# Design review: a minibinder for ribosome-binding factor A

The target was ribosome-binding factor A from the Terrabacteria group.

Target sequence: MGFKQERMENAIHREVGRILFEEVKDERLRFVTITTVRLTTDLSLATIYYRVIGSDEQISSTKENLLEAKGFIRKMLSNVLKVKRVPDLIFKYDESIEYGERIDKIIEDINEKK

Starting binder sequence: SLEKKVLREYLFHGIYFAMIVYNYKKAGNVDEKEIRKHLKKWKGWMKEFLEKEGASPSEVDKIGKAFYDLLMKLSAEEILKLIMKMMEAHAKLN

Co-folded model of the target and the binder:
Amino acid sequence: MGFKQERMENAIHREVGRILFEEVKDERLRFVTITTVRLTTDLSLATIYYRVIGSDEQISSTKENLLEAKGFIRKMLSNVLKVKRVPDLIFKYDESIEYGERIDKIIEDINEKK
Amino acid sequence: SLEKKVLREYLFHGIYFAMIVYNYKKAGNVDEKEIRKHLKKWKGWMKEFLEKEGASPSEVDKIGKAFYDLLMKLSAEEILKLIMKMMEAHAKLN
């Protein structure tokens, strides 16, 4: 089926986005957007894919900032999700957006050789 | 008031969606199919909020479409400026 998994993924997506925007004191995390959440079928682990609006320096520092905030984020999720056990969280930078950019760049390079 | 709650929620979800579009445009890959999936999530979250507050969700689809059409016309830089203005407005509703 998967409705329970899908609904929990959607809830985590919405709530982590809100927590990062409204609850975390680190203003740099307000520019983090959650693009996708993948929850394991046993609901024990959520992989949270993100993007960052900012300089390369801000993007590179965001991984550590999210790790430092992970405990707070899990605590806030436990209050909102009303579940017995909040999944463990892994944050991953969403590289899928840049996949298309690499293809566009290859095409552009080919046209420039003309 | 309910009006302030509704506007604040529209701004939150709108800012979030605008940030998604900004990321695609900044990367030079405007994947409209994926962006429309994000729009669908935004509308669903907004409709759920309105229903919980006892307000009508009837305008969500129209507002979402209008906002999508606007963002698709704007450059990444214009979207960032819009995000900053929306964040300012969101903060004033607190």

All structures and binding effects described here were predicted by computation, and none was measured.

## Helix 4 and neighbouring contacts

The first mutant swapped L to H at position 80, and its predicted bond with the target was far weaker than the starting design's. Binder L80, on helix 4, had only grazed target I53, and the mutant could not be placed reliably. A polar ring may have suited this hydrophobic spot poorly, but so slight a contact did not explain the size of the loss.

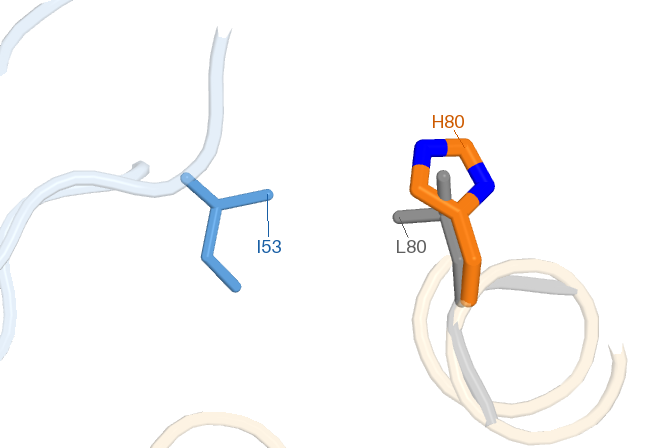
L to H at position 80, overlaid on the earlier pose near target I53, with the old side chain gray, the new one orange and target residues blue. Only one of the repeated predictions is pictured each time, with dashes for its possible hydrogen bonds; a bond that most other predictions lack is treated as absent in the text.

With I to V at position 20 and H to N at position 90, predicted affinity fell. Binder I20 had rested against target T33 and T35, whereas V20 only brushed T33. Binder H90 had met target F21 and E22, hydrogen-bonding to the latter, while N90 scarcely reached F21. Either shorter side chain could have been responsible.

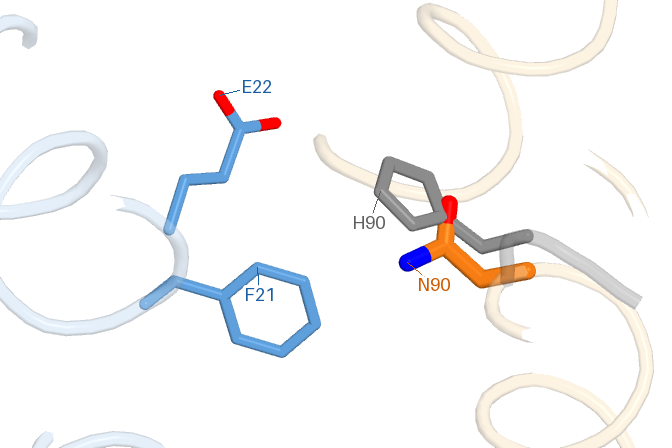
H to N at position 90, with target F21 and E22.

Swapping K to Q at position 41 and H to L at position 90 greatly reduced predicted binding. Binder K41, on helix 2, had lightly touched target N10 and H13. No dependable pose emerged, though leucine could not have supplied H90's hydrogen bond to target E22.

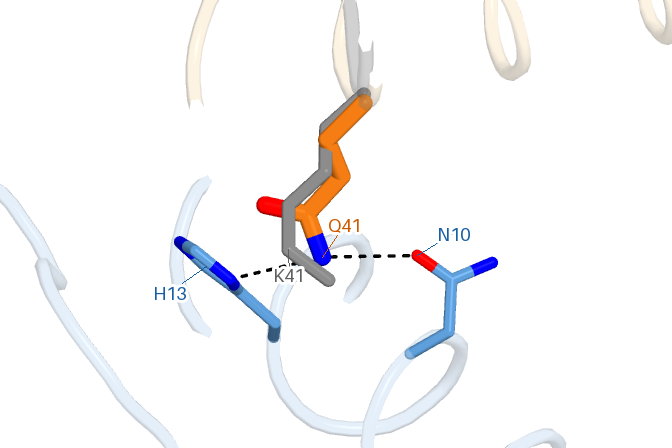
K to Q at position 41, with target N10 and H13.

## The loop after helix 1

Grafting N to D at position 29 onto the current lead, still the starting design, greatly loosened its modelled grip. Binder N29 had hydrogen-bonded to the backbone of target I97. The mutant's placement was uncertain, but its added negative charge may have been unwelcome near the target's acidic E98 and E101.

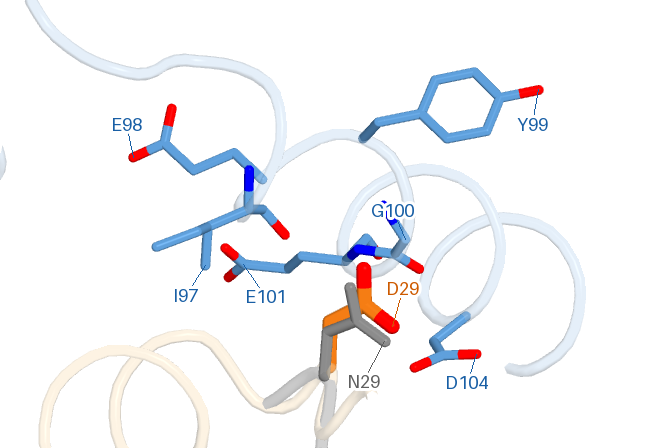
N to D at position 29, overlaid on the earlier pose near target I97, E98, E101 and D104.

## Along the target helix from N10 to E22

With F to R at position 12, the predicted bond was stronger than in the current lead. Binder F12, on helix 1, had lain against target G17, R18 and F21. R12 kept contact with R18 and F21 and formed a salt bridge with target E22. That apparently outweighed the costs: binder E9 lost its salt bridge to target R18 and sat near the like-charged E22, and binder H90 lost its hydrogen bond. The swap was carried forward.

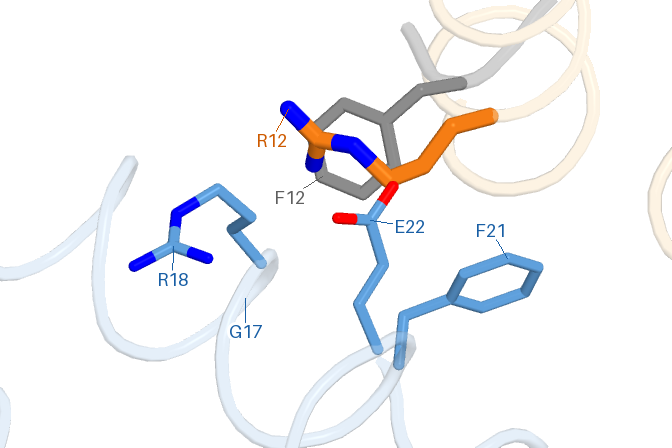
F to R at position 12, with target G17, R18, F21 and E22.

For the mutant with K to H at position 41 and H to S at position 90, computed affinity fell steeply. In the current lead, binder K41 hydrogen-bonded to target H13, and binder H90 leaned on target F21. The replacements may have lacked the reach, but without a trustworthy pose the cause stayed unclear.

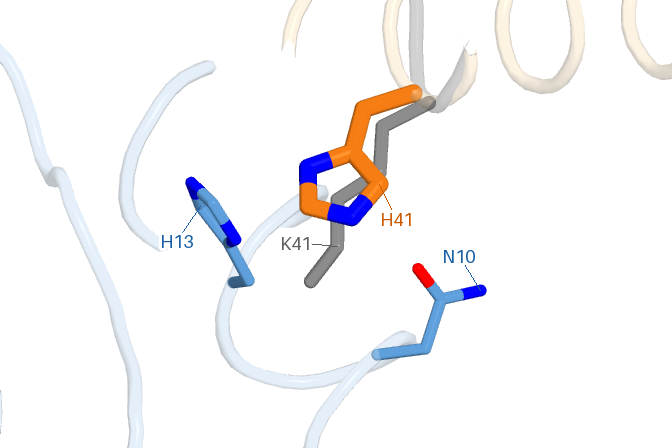
K to H at position 41, overlaid on the earlier pose near target N10 and H13.

The effect of R to T at position 12 with I to T at position 20 was a large reduction in predicted binding. Binder T12 still touched target F21, but lost R18 and offered E22 a hydrogen bond in place of the salt bridge. Binder T20 only skimmed target T33 and no longer met T35. Both small side chains seemed to cover too little surface.

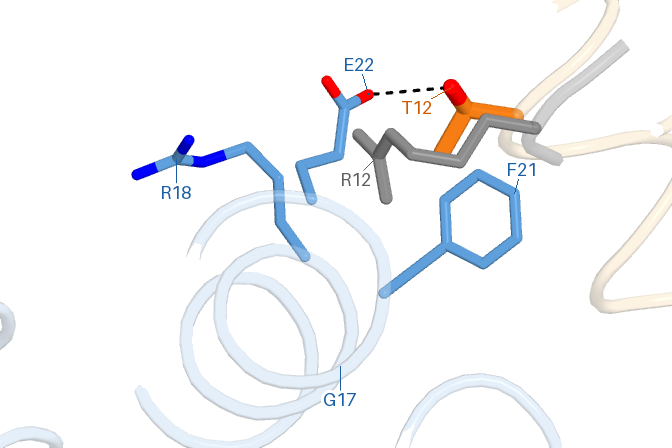
R to T at position 12, with target G17, R18, F21 and E22.

Introducing R to M at position 12 and E to H at position 48 loosened the predicted grip severely. The swaps removed the charges behind the salt bridges from binder R12 to target E22 and from binder E48 to target R14. The new contacts could not be established, nor could either swap's share of the loss.

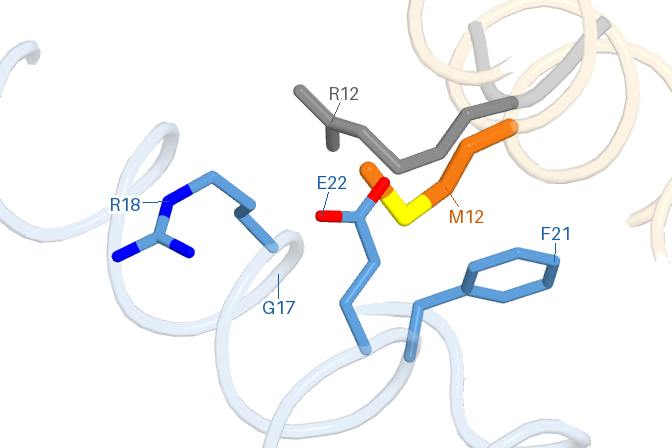
R to M at position 12, overlaid on the earlier pose near target G17, R18, F21 and E22.

## The target strands and the patch around target H13

In the mutant with N to H at position 23 and K to M at position 41, the modelled bond was stronger than in the current lead. Binder N23 had contacted only target R51, whereas H23 spread across T33, R51, V52 and I53 and hydrogen-bonded to T33. Binder M41 lay against target H13, replacing lysine's hydrogen bond. Elsewhere, binder L80 settled against target I53, and binder H90 against target E22. The ring's wider coverage was a plausible cause, though neither swap was tested alone. Both were kept.

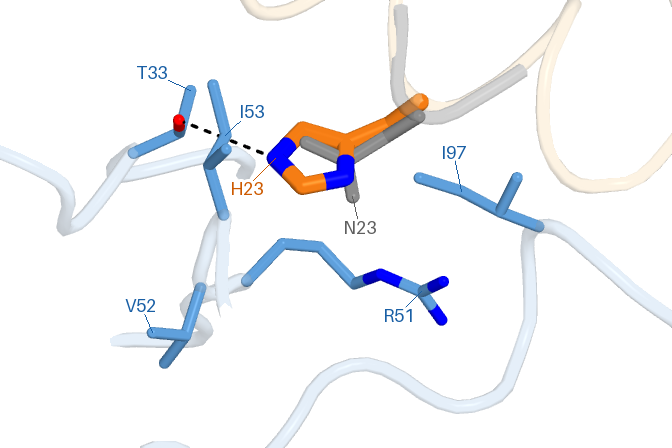
N to H at position 23, with target T33, R51, V52, I53 and I97.

With W to Y at position 45 and H to V at position 90, predicted affinity dropped sharply. Binder W45 had covered target N10, H13 and R14 and hydrogen-bonded to N10. Y45 made hydrogen bonds to the N10 backbone and H13, but covered only H13 and R14. Binder V90 kept target F21 and lost E22, to which H90 had again been hydrogen-bonded. Binder Y16 also shifted from target H13 toward G17 and F21, while binder I20 and M87 lost contacts, suggesting a wider disturbance.

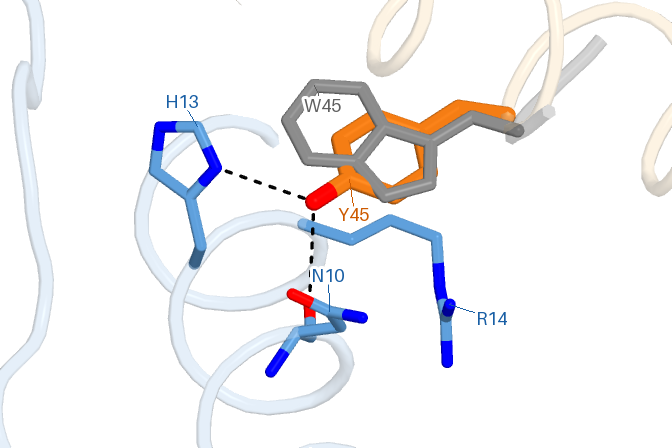
W to Y at position 45, with target N10, H13 and R14.

Swapping H to K at position 23 and N to L at position 29 cut predicted binding heavily. This removed both the ring lying across the target strands and the amide bonded to the backbone of target I97. The modelled complex was too uncertain to show what took their place.

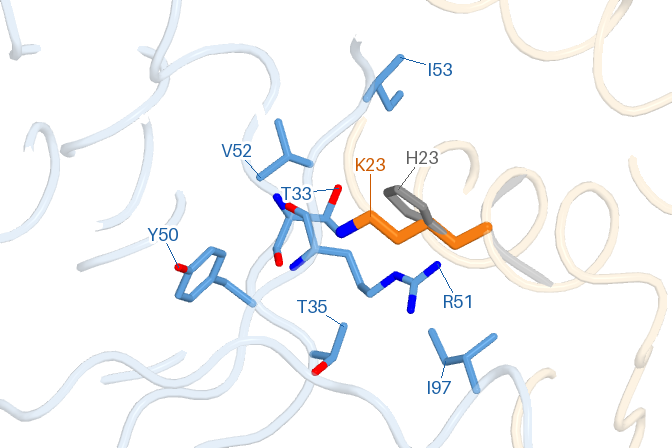
H to K at position 23, overlaid on the earlier pose near target T33, R51, V52 and I53.

Grafting H to W at position 23 alone onto the current lead greatly loosened its computed grip. Binder W23 kept target R51, V52 and I53 and reached I97, but lost T33, including the hydrogen bond. Binder H90 also stopped nestling against target E22. Tryptophan may have been too bulky to sit as histidine had.

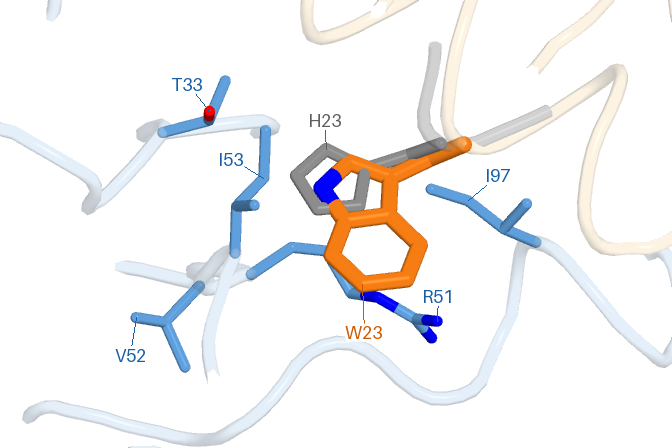
H to W at position 23, with target T33, R51, V52, I53 and I97.

## Contacts with target I97 and R14

With Y to W at position 24, the predicted bond was weaker than in the current lead. Both rings rested on target I97. Binder H38 gained a hydrogen bond to the target T35 backbone, but binder N29 lost its bond to I97, and binder A27 and M87 lost target E98 and F21, respectively. The larger ring probably nudged the binder out of position.

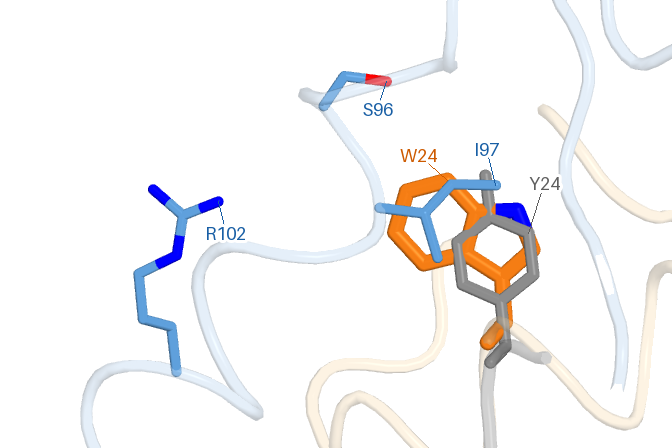
Y to W at position 24, with target S96, I97 and R102.

For E to D at position 48, expected affinity stayed about level. Binder E48 had formed a salt bridge with target R14, while the shorter D48 made no lasting contact, which suggested that the bridge contributed little. The current lead retained E48.

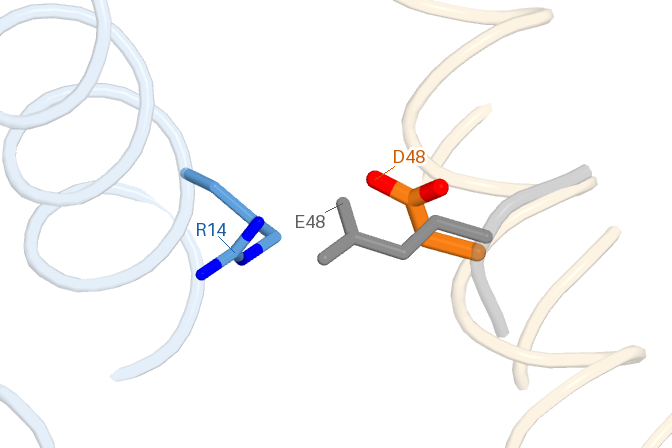
E to D at position 48, with target R14.

## Around target T33 and F21

Combining H to F at position 23 with M to K at position 87 did essentially nothing to predicted binding. Binder F23 covered the same target residues as H23 without the hydrogen bond, hinting that ring fit mattered more. Binder K87 kept target F31, lost F21 and hydrogen-bonded to the R30 backbone. Binder Y16 and I20 both left target T33, and Y16 lost its bond to target H13. Gains and losses may have cancelled, and neither swap was kept.

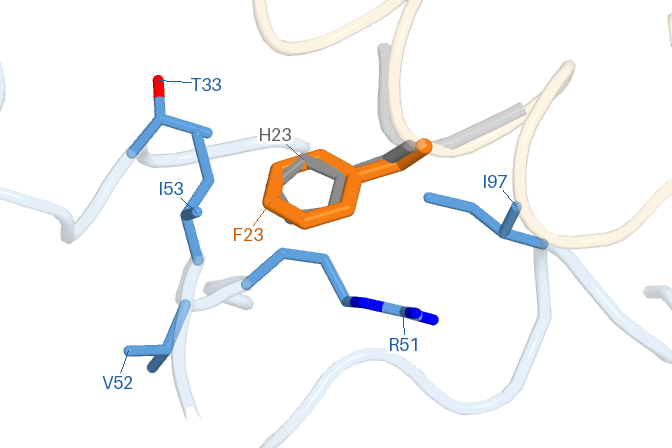
H to F at position 23, with target T33, R51, V52, I53 and I97.

Introducing R to F at position 12 and Y to Q at position 16 improved the modelled grip. The restored binder F12 gave up the salt bridge to target E22 and again covered G17, R18 and F21. Binder Y16 had touched target H13 and T33 and hydrogen-bonded to H13, whereas Q16 bonded to T33. Binder E9 regained its salt bridge to target R18 and binder H13 met target R14, although binder I20 lost T33. Since arginine had earlier outperformed phenylalanine, the benefit may have come from Q16 or from the changed surroundings. Both swaps were carried forward.

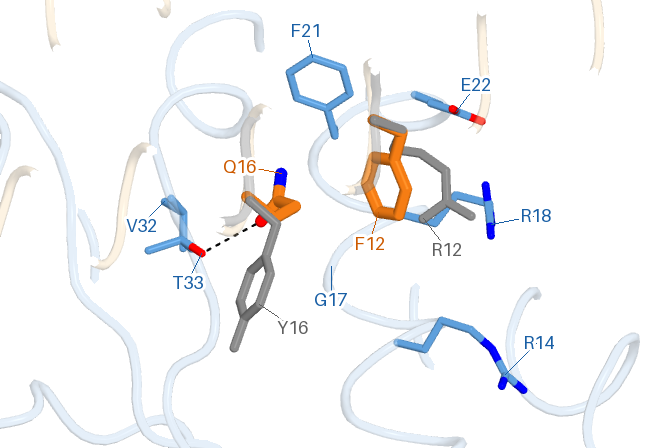
R to F at position 12 and Y to Q at position 16, with target R14, G17, R18, F21, E22, V32 and T33.

## Helix 1 and its adjoining loop

With V replacing H at position 13, the predicted bond was about as strong as in the current lead. Binder H13 had leaned on target R14, and V13 found no stable partner, so that contact appeared dispensable. The swap was not adopted.

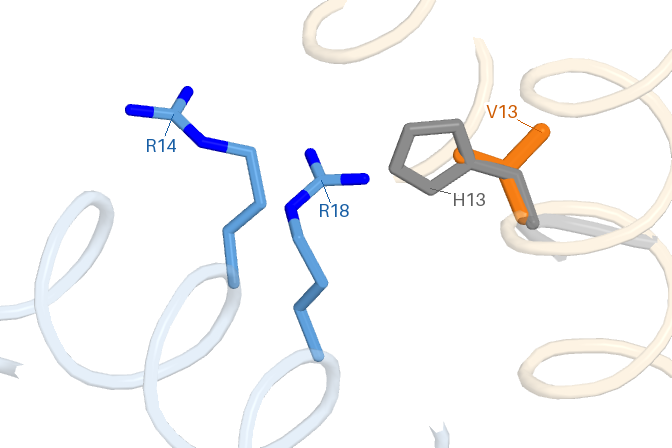
H to V at binder position 13, with target R14 and R18.

For Y to W at position 22 with N to V at position 29, computed affinity stayed roughly level. Binder W22 lay against target I53 as Y22 had, while binder V29 lost the backbone hydrogen bond and only grazed target I97. That bond seemed inessential in this pairing, consistent with charge having caused aspartate's earlier loss. Neither swap was kept.

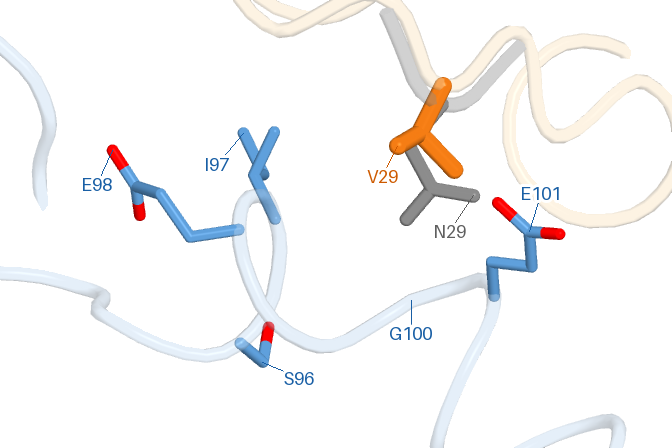
N to V at position 29, with target S96, I97, E98, G100 and E101.

## The whole interface

The best design overall was predicted to bind far better than the start. It carried Y to Q at position 16, N to H at position 23 and K to M at position 41, with position 12 back at phenylalanine.

Final binder sequence: SLEKKVLREYLFHGIQFAMIVYHYKKAGNVDEKEIRKHLKMWKGWMKEFLEKEGASPSEVDKIGKAFYDLLMKLSAEEILKLIMKMMEAHAKLN

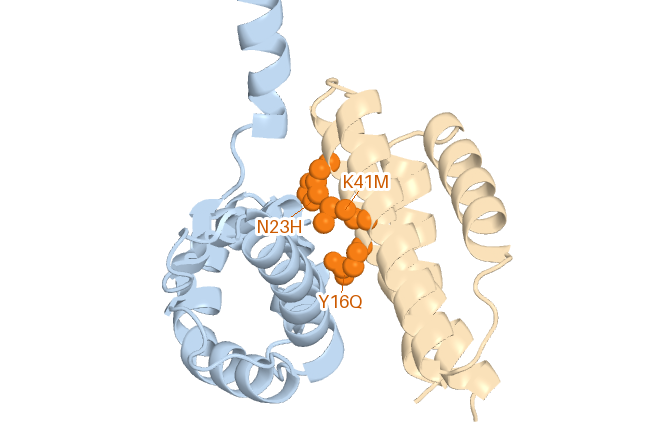
The final complex, with the target pale blue, the binder pale orange and side chains that differ from the start shown as orange spheres.

The predictions favored hydrophobic cover for target F21, F31 and I53, supplied by binder F12, I15, M19 and Y22 on helix 1 and L80, M84 and M87 on helix 4. Position 12 did best with phenylalanine or arginine, both large enough to span target R18 and F21. At the target strands, the preferred combination was a medium-sized ring at position 23, a hydrogen-bonding glutamine at 16 and isoleucine at 20. Binder M41 and W45 covered the patch around target H13, and binder Y24 met target I97. Binder R8 and E9 paired with the opposite charges of target E22 and R18, while binder H90 joined F21 contact with a hydrogen bond to E22.

The predictions disfavored histidine at binder position 80, negative charge at 29 and tryptophan at 23 or 24. Every mutant that shortened I20 or replaced W45 or H90 also lost ground, although each carried a second swap. Binder H13 and E48, both facing target R14, appeared to leave room for change.